Designing an antibody Fv against a NinB family protein

The target is a NinB family protein from Chitinophagaceae: MNVLTRKELSIVSHVITRAQFEIQQQAGIDVVLVPRYSNKMLEDDLRQLFEAMCDCWNVQLSWVSDKSRANDRPVMRKLLWMAGKKRFPHVPYSLLANLTGATDHAGVIKGIRSGYDWLKVRDEKILKYYEPVKSYFSELEAEPA

The starting Fv, numbered sequentially along each chain: VH: QVQLQESGPGLVKPSETLSLTCTVSGFSIRFRFLHWVRQAPGKGLEWLGVIHIFPGPKYNTPFTSRLTISVDTSKNQFSLKLSSVTAADTAVYYCARLIPSGRHHWGQGTLVTVSS VL: EIVLTQSPDFQSVTPKEKVTITCRASQSVSTNLHWYQQKPDQSPKLLIKHASTLYSGIPSRFSGSGSGTDFTLTINSLEAEDAATYYCQQSSTTPLTFGQGTKLEIK

Predicted complex (target, then binder):
């Protein structure tokens, strides 16, 4: 299965929300509609995305996933989590943790939040690692249209 | 080992569409940024555009109306189509992976001649 | 768009001498400036990345310096095999742009 673009994901989310509302209105049934996108395919896509981002830093994903705090690895993991959640909004936080060697998804949630906060205040350390991967956060297709 | 290889017709008539394919081995193109660059005979290098599955393509300003870059992840290929060509589009066309950290891979290039 | 202007356009140089090529950007590119060598009928070959970092496998006679808008490629003790065209390229913003090139010939 191909990875959906941001536009395609937005369309799918809209259609699902509308369909759930219509079923509620017409049948009185609360349903959760889930796109047919297996956890295995999601894990494979996330791994490939993370490996592509690690190429921009000239490192291996396995090296970034080491729990060592040396060489700013925690900052790199934070950026991986941010990109993964941005591109796959429905991804379980536990999957992001597992792919990056983290044991606790609560740390991932906090790391994503603090990562965006650091970018907002233009923290020097996160900007150093953000610049090589900034295109993974771009919305070029959505913005010009 | 990484390899990029351009393929396509070497001769294109004016006003028609130039179509090239880059076949990639040694890495998956699915989440990577992939570029097209050209060089007219005796001239310098000119960046045409880049494609990535998430943000999509971005084209150099002079080409926005004529250029389409696309990707086929199942074949590990990406393509260039340039419409309404003229003699000014005669060039060697390169596909490339240009990584911000400085690693790069270039195809060997393919000459496309636009001639009646 | 960031315009890169190289100097000189052409230089004929005696072997073993030092060669300096400059690249000036129309606005700051920080250190996102790279140098390529291109020989006839070959694809470009990366020499220096990020202004001053020598790429793997490139002889130590090549060096780069600069930041912001002014950059220099230096070849200490020119060899016959260094006859080529040299390009600077910026990766700070899209569109990616190249300098017009500097052709080196050996006397």
């Amino acid at each position: 299965m191909n990875v959906l673009t941001r536009k395609e994901l937005s369309i799918v989310s809209h259609v699902i929300t509308r369909a759930q509302f219509e079923i509620q209105q017409q049948a009185g049934i609360d349903v959760v509609l889930v796109p047919r996108y297996s956890n295995k395919m999601l894990e494979d896509d996330l791994r490939q995305l993370f490996e592509a981002m690690c190429d921009c830093w000239n490192v291996q994903l396995s090296w970034v996933s080491d729990k060592s705090r040396a060489n700013d690895r925690p900052v790199m993991r934070k950026l991986l989590w941010m990109a993964g959640k941005k591109r796959f909004p429905h991804v379980p936080y536990s999957l992001l943790a597992n792919l990056t060697g983290a044991t606790d998804h609560a740390g991932v949630i906090k790391g994503i939040r603090s990562g965006y906060d650091w970018l907002k205040v233009r923290d020097e350390k996160i900007l150093k690692y953000y610049e090589p991967v900034k295109s993974y956060f771009s919305e070029l297709e959505a913005e010009p249209a | 080992q990484v390899q990029l290889q351009e393929s396509g017709p070497g001769l294109v008539k004016p006003s028609e569409t130039l179509s090239l394919t880059c076949t990639v081995s040694g890495f998956s193109i699915r989440f990577r940024f992939l570029h097209w660059v050209r060089q007219a005979p005796g001239k310098g290098l000119e960046w045409l555009g880049v494609i990535h599955i998430f943000p999509g393509p971005k084209y150099n300003t002079p080409f926005t109306s004529r250029l389409t870059i696309s990707v086929d992840t199942s074949k590990n290929q990406f393509s260039l189509k340039l419409s309404s060509v003229t003699a000014a589009d005669t060039a060697v066309y390169y596909c490339a992976r240009l990584i911000p950290s400085g690693r790069h891979h270039w195809g060997q290039g393919t000459l496309v001649t636009v001639s009646s | 768009e960031i315009v890169l202007t190289q100097s000189p356009d052409f230089q004929s140089v005696t072997p073993k001498e030092k060669v300096t090529i400059t690249c000036r950007a129309s606005q700051s590119v920080s250190t996102n400036l790279h140098w390529y060598q291109q020989k006839p009928d070959q694809s470009p070959k990366l020499l220096i990345k990020h202004a001053s970092t020598l790429y793997s496998g490139i002889p130590s006679r090549f060096s780069g310096s600069g930041s912001g808008t002014d950059f220099t490629l230096t070849i200490n003790s020119l060899e016959a095999e260094d006859a080529a065209t040299y390009y600077c390229q910026q990766s700070s913003t899209t569109p990616l742009t190249f300098g017009q090139g500097t052709k080196l010939e050996i006397k």

All structures and binding effects described here are computed predictions, not measurements.

1. What does heavy-chain p.Arg32Leu/p.Gly56Ser/p.Arg103Asn do to the interaction with the target? Prediction: It loosens the interaction. In the starting design, heavy-chain Arg32 (CDR-H1) and Arg103 (CDR-H3) both form salt bridges with target Asp55, while Gly56 (CDR-H2) grazes target Glu141. The variant cannot be placed reliably. Losing positive charge beside Asp55 is a plausible cause, though no substitution is tested alone. The starting design remains the running best.

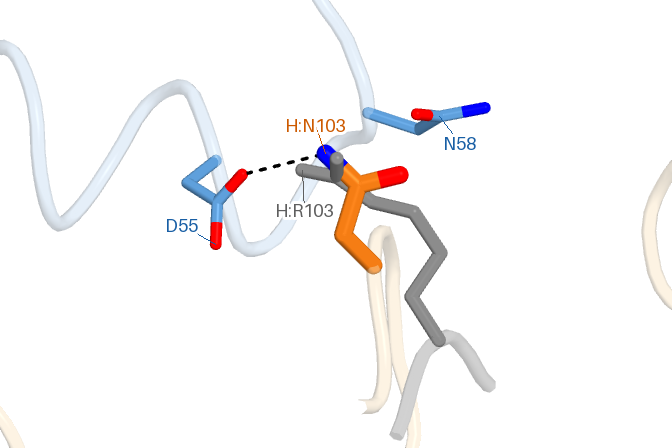
Heavy-chain p.Arg103Asn beside target Asp55 and Asn58, with the old side chain gray, the new one orange and target residues blue. In every panel, a dashed line is a polar contact in that particular model; the text goes by what most predictions agree on, which may be fewer bonds.

2. Is the effect of heavy-chain p.Arg32Met/p.Ile99Trp/p.Ser101Ile on affinity positive, negative, or null? Prediction: Strongly negative. In CDR-H3, Ile99 and Ser101 originally rest against target Cys56, and Ser101 hydrogen-bonds to the backbone of target Asp55. No dependable pose emerges, but these hydrophobic replacements may crowd the site while sacrificing that bond and the Arg32 salt bridge. They are dropped.

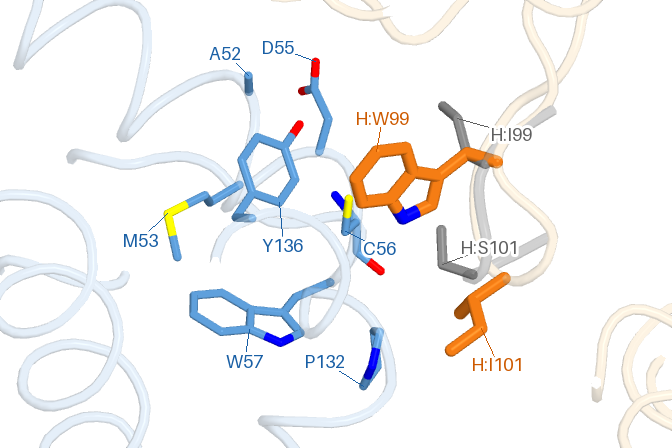
Heavy-chain p.Ile99Trp/p.Ser101Ile, overlaid on the earlier pose near target Asp55, Cys56 and Pro132.

3. Which way does affinity move with heavy-chain p.Arg32His/p.Pro55His/p.Lys58Phe? Prediction: Sharply downward. In CDR-H2 of the running best, Pro55 lies against target Leu140 and Lys58 just reaches it; the variant's contacts are uncertain. Histidine, shorter and mostly neutral, is probably a poor substitute for Arg32, although the other substitutions could share the blame. None is kept.

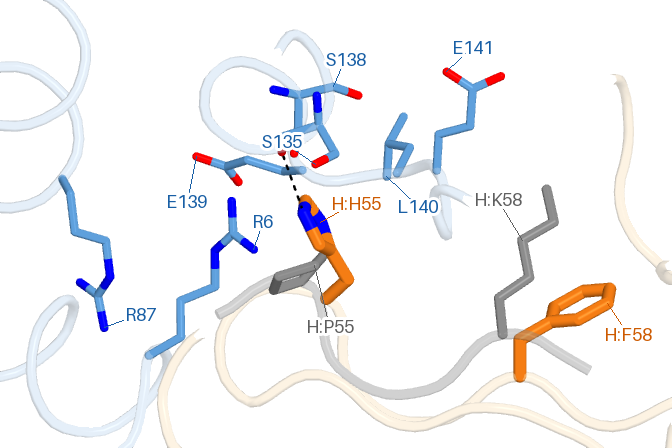
Heavy-chain p.Pro55His/p.Lys58Phe near target Arg87, Leu140 and Glu141.

4. What is the expected binding outcome of heavy-chain p.Phe54Val? Prediction: Probably diminished binding. The CDR-H2 ring of Phe54 sits against target Arg87 and Phe88. The variant has no trustworthy pose, but valine is presumably too short to cover the same surface. Phe54 stays.

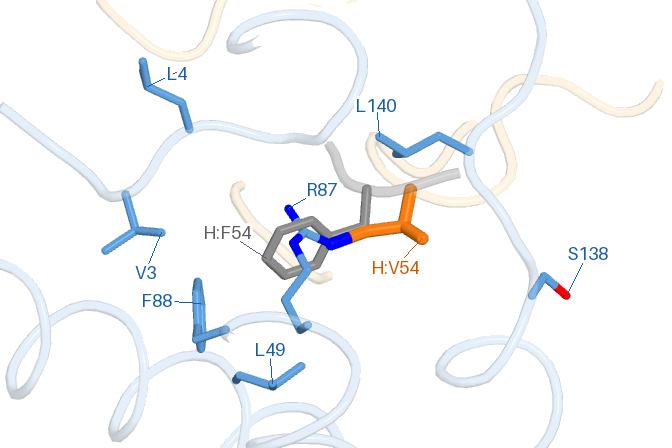
Heavy-chain p.Phe54Val with target Val3, Arg87 and Phe88.

5. Should heavy-chain p.Arg30Trp/p.Ile53Tyr/p.Gly56Arg go forward in affinity maturation? Prediction: Optional; binding seems unaffected. In CDR-H1, Trp30 trades a salt bridge with target Asp45 for packing against target Arg6 and Gln48. In CDR-H2, two previously little-engaged positions join in: Tyr53 meets target Leu49, Arg87 and Tyr136, and Arg56 hydrogen-bonds to the backbone of target Leu140. The pose shifts, however, parting heavy-chain Phe54 from target Phe88 and breaking heavy-chain Arg103's salt bridge. Gains and losses may cancel, and the running best is unchanged.

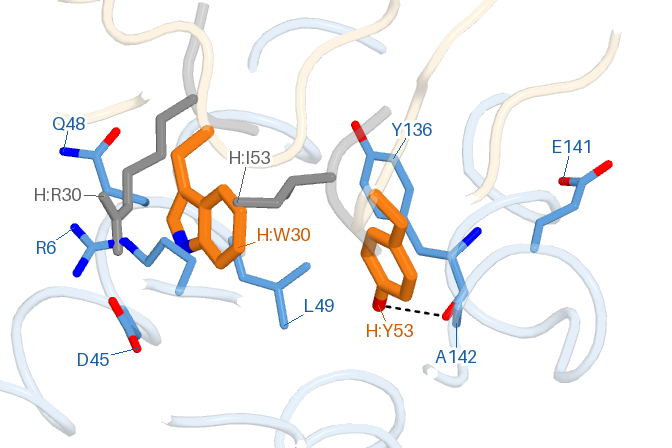
Heavy-chain p.Arg30Trp/p.Ile53Tyr among target Arg6, Asp45, Gln48, Leu49 and Tyr136.

6. What does heavy-chain p.Pro57Gly do to the interaction? Prediction: It tightens the interaction. Pro57 in CDR-H2 only brushes target Glu141, and glycine makes no lasting contact. The binder shifts and loses contacts elsewhere, including that of heavy-chain His52 with target Tyr136, so contacts do not explain the gain. Glycine's flexibility may let the loop settle more comfortably. This variant becomes the running best.

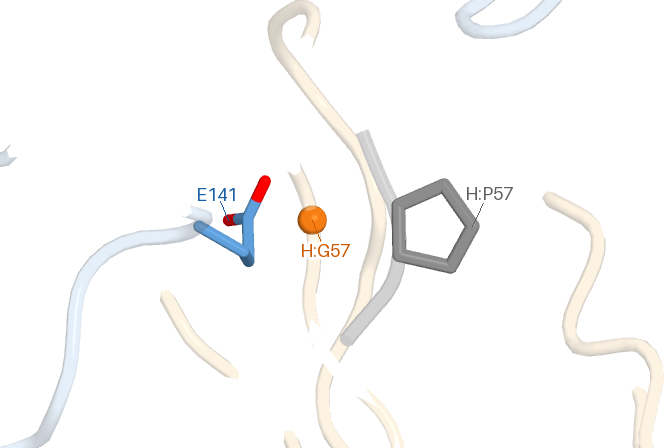
Heavy-chain p.Pro57Gly near target Glu141, with the earlier binder overlaid on the variant's pose.

7. Is the effect of heavy-chain p.His52Leu/p.Pro55Phe plus light-chain p.Thr31Asn on affinity positive, negative, or null? Prediction: Positive. In the running best, heavy-chain His52 and Pro55 hardly engage the target. After another shift in pose, Leu52 nestles against target Ser135, Tyr136 and Leu140, while Phe55 meets target Leu49, Arg87 and Tyr136 and forms a backbone hydrogen bond with Leu140. Light-chain position 31, in CDR-L1, has no stable contact either way. Hydrophobic packing by CDR-H2 is the likely benefit, though individual contributions are unresolved. All three substitutions carry forward.

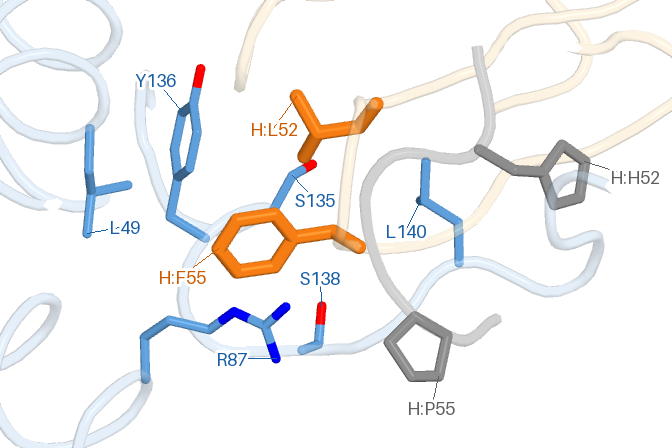
Heavy-chain p.His52Leu/p.Pro55Phe near target Leu49, Arg87, Tyr136 and Leu140, with the earlier binder overlaid on the variant's pose.

8. Which way does affinity move with heavy-chain p.Phe55Met? Prediction: Steeply downward. Methionine leaves target Leu49, Arg87 and Tyr136 for Ser138 and Leu140. Heavy-chain Arg32 also loses its hydrogen bond to target Gln48, and heavy-chain Leu52 its contact with target Ser135. Despite some new contacts, a flexible chain apparently cannot replace the flat ring. Phe55 is retained.

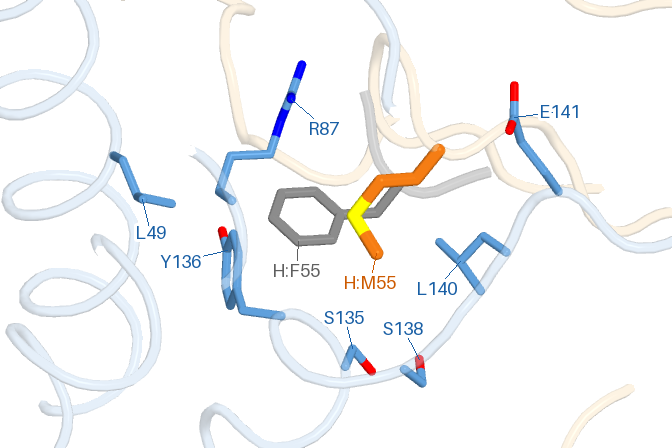
Heavy-chain p.Phe55Met among target Leu49, Arg87, Tyr136, Ser138 and Leu140.

9. What binding outcome is expected from heavy-chain p.Val50Ile? Prediction: Probably weaker binding. Neither residue makes steady target contact from this CDR-H2 position, yet heavy-chain Arg32 and Ser101 lose hydrogen bonds to target Gln48 and the Cys56 backbone, respectively. The extra bulk may disturb neighboring loops indirectly. Val50 stays.

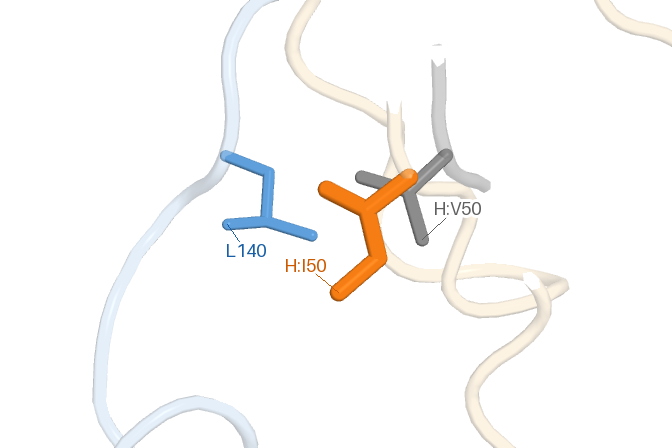
Heavy-chain p.Val50Ile with target Leu140.

10. Should heavy-chain p.Ser28Gln/p.Ile99Leu/p.Pro100Asp go forward in affinity maturation? Prediction: No; it seems to undermine binding severely. Beforehand, Ser28 in CDR-H1 skims target Gln48, while Ile99 and Pro100 in CDR-H3 lean on target Cys56 and Pro132, respectively. The variant yields no reliable pose. Aspartate might loosen the loop and put charge against a nonpolar surface, but its effect cannot be separated from the others.

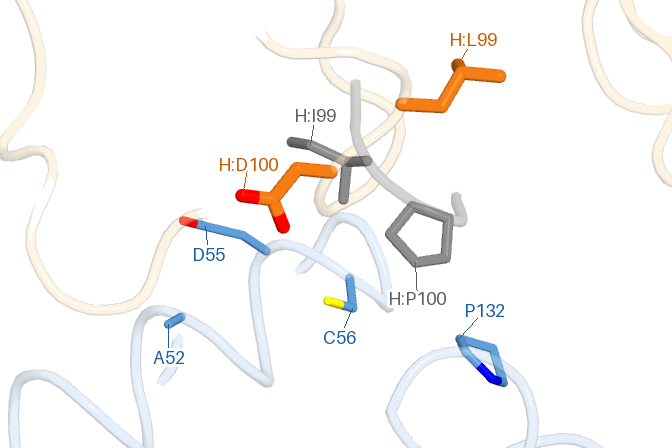
Heavy-chain p.Ile99Leu/p.Pro100Asp, overlaid on the earlier pose near target Cys56 and Pro132.

11. What does heavy-chain p.Arg103Leu do to the interaction? Prediction: Nothing notable; the interaction holds. By this round, Arg103 hydrogen-bonds to target Asn58 and no longer bridges to target Asp55. Leucine gives up that bond, and neighboring CDR-H3 contacts with target Cys56 also lapse, suggesting that this edge contributes little. The running best keeps Arg103.

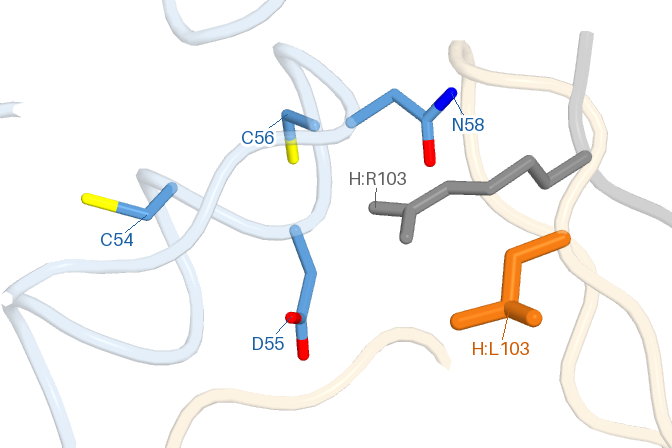
Heavy-chain p.Arg103Leu beside target Asp55, Cys56 and Asn58.

12. Is the effect of heavy-chain p.Phe55Ile on affinity positive, negative, or null? Prediction: Strongly negative. Isoleucine still touches target Tyr136, but exchanges Leu49 and Arg87 for Glu139 and Leu140 and loses the backbone hydrogen bond. As with methionine, heavy-chain Arg32 and Leu52 lose their links to target Gln48 and Ser135. Aromatic shape, beyond hydrophobicity alone, seems to matter here, and Phe55 remains.

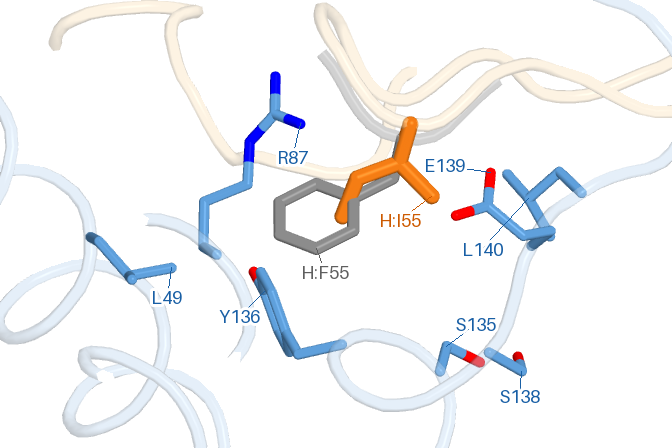
Heavy-chain p.Phe55Ile among target Leu49, Arg87, Tyr136, Glu139 and Leu140.

13. Which way does affinity move with heavy-chain p.Arg97Tyr? Prediction: Downward. Arg97 in CDR-H3 forms a salt bridge with target Asp55, whereas tyrosine offers only a neutral hydrogen bond. Heavy-chain Arg30 and Phe55 also lose packing against target Gln48 and Leu49. The carboxylate probably prefers a charged partner, and Arg97 is kept.

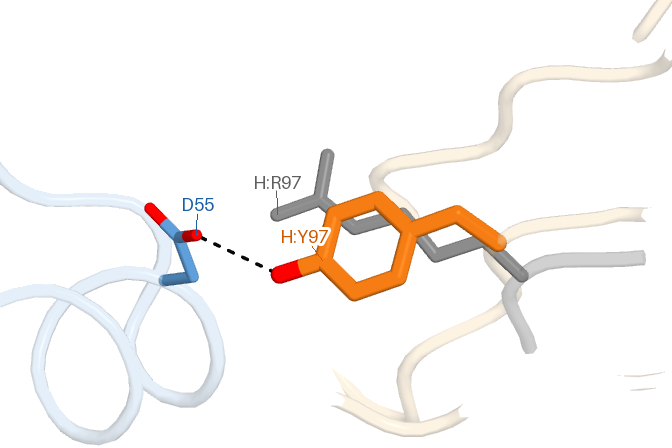
Heavy-chain p.Arg97Tyr beside target Asp55.

14. What is the expected binding outcome of heavy-chain p.Ile53Val? Prediction: Probably much improved binding. Neither side chain holds a steady target contact, and heavy-chain Ser101 loses its hydrogen bond to the backbone of target Cys56, so contacts leave the gain unexplained. The smaller residue may fit better within CDR-H2. This variant becomes the running best.

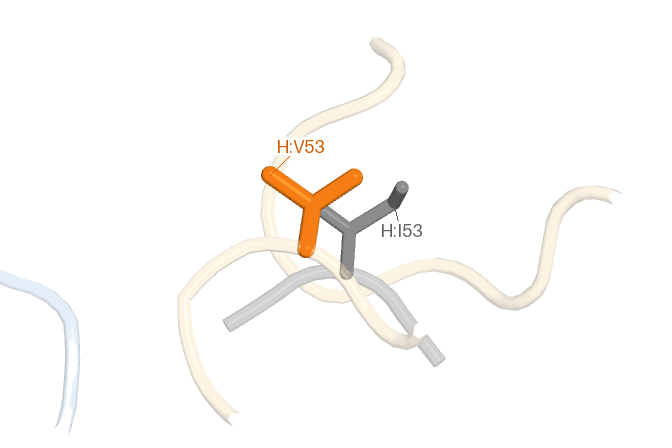
Heavy-chain p.Ile53Val, with no target residue close enough to be drawn.

The overall best design carries heavy-chain p.His52Leu/p.Ile53Val/p.Pro55Phe/p.Pro57Gly and light-chain p.Thr31Asn, and is predicted to bind far better than the start, with a confidently modelled interface.

Its sequence: VH: QVQLQESGPGLVKPSETLSLTCTVSGFSIRFRFLHWVRQAPGKGLEWLGVILVFFGGKYNTPFTSRLTISVDTSKNQFSLKLSSVTAADTAVYYCARLIPSGRHHWGQGTLVTVSS VL: EIVLTQSPDFQSVTPKEKVTITCRASQSVSNNLHWYQQKPDQSPKLLIKHASTLYSGIPSRFSGSGSGTDFTLTINSLEAEDAATYYCQQSSTTPLTFGQGTKLEIK

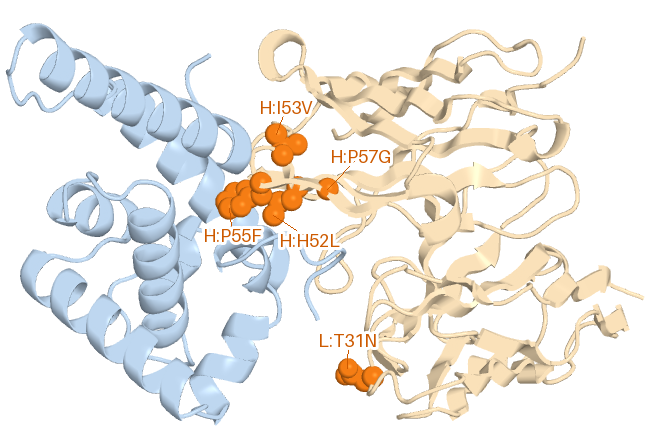
The final complex, with the target pale blue, the binder pale orange and side chains that differ from the start as orange spheres.

Against this target, the predictions favor a heavy chain that combines positive charge with aromatic packing. Heavy-chain Arg32 and Arg97 pair with target Asp55. Heavy-chain Arg30 pairs with target Asp44 and Asp45, though it appears more replaceable, as does Arg103. Heavy-chain Phe31 covers target Leu49 and Phe88, while heavy-chain Phe33, Leu52 and Phe55 gather around target Tyr136.

Within CDR-H2, the predictions favor phenylalanine at 54 and 55, supported by small residues without steady target contact: valine at 50 and 53 and glycine at 57. They disfavor aliphatic replacements for either ring, tyrosine in place of Arg97, and the tested combinations that remove Arg32 or rework heavy-chain positions 99 to 101. New contacts alone are a poor guide, since predicted binding can improve without any.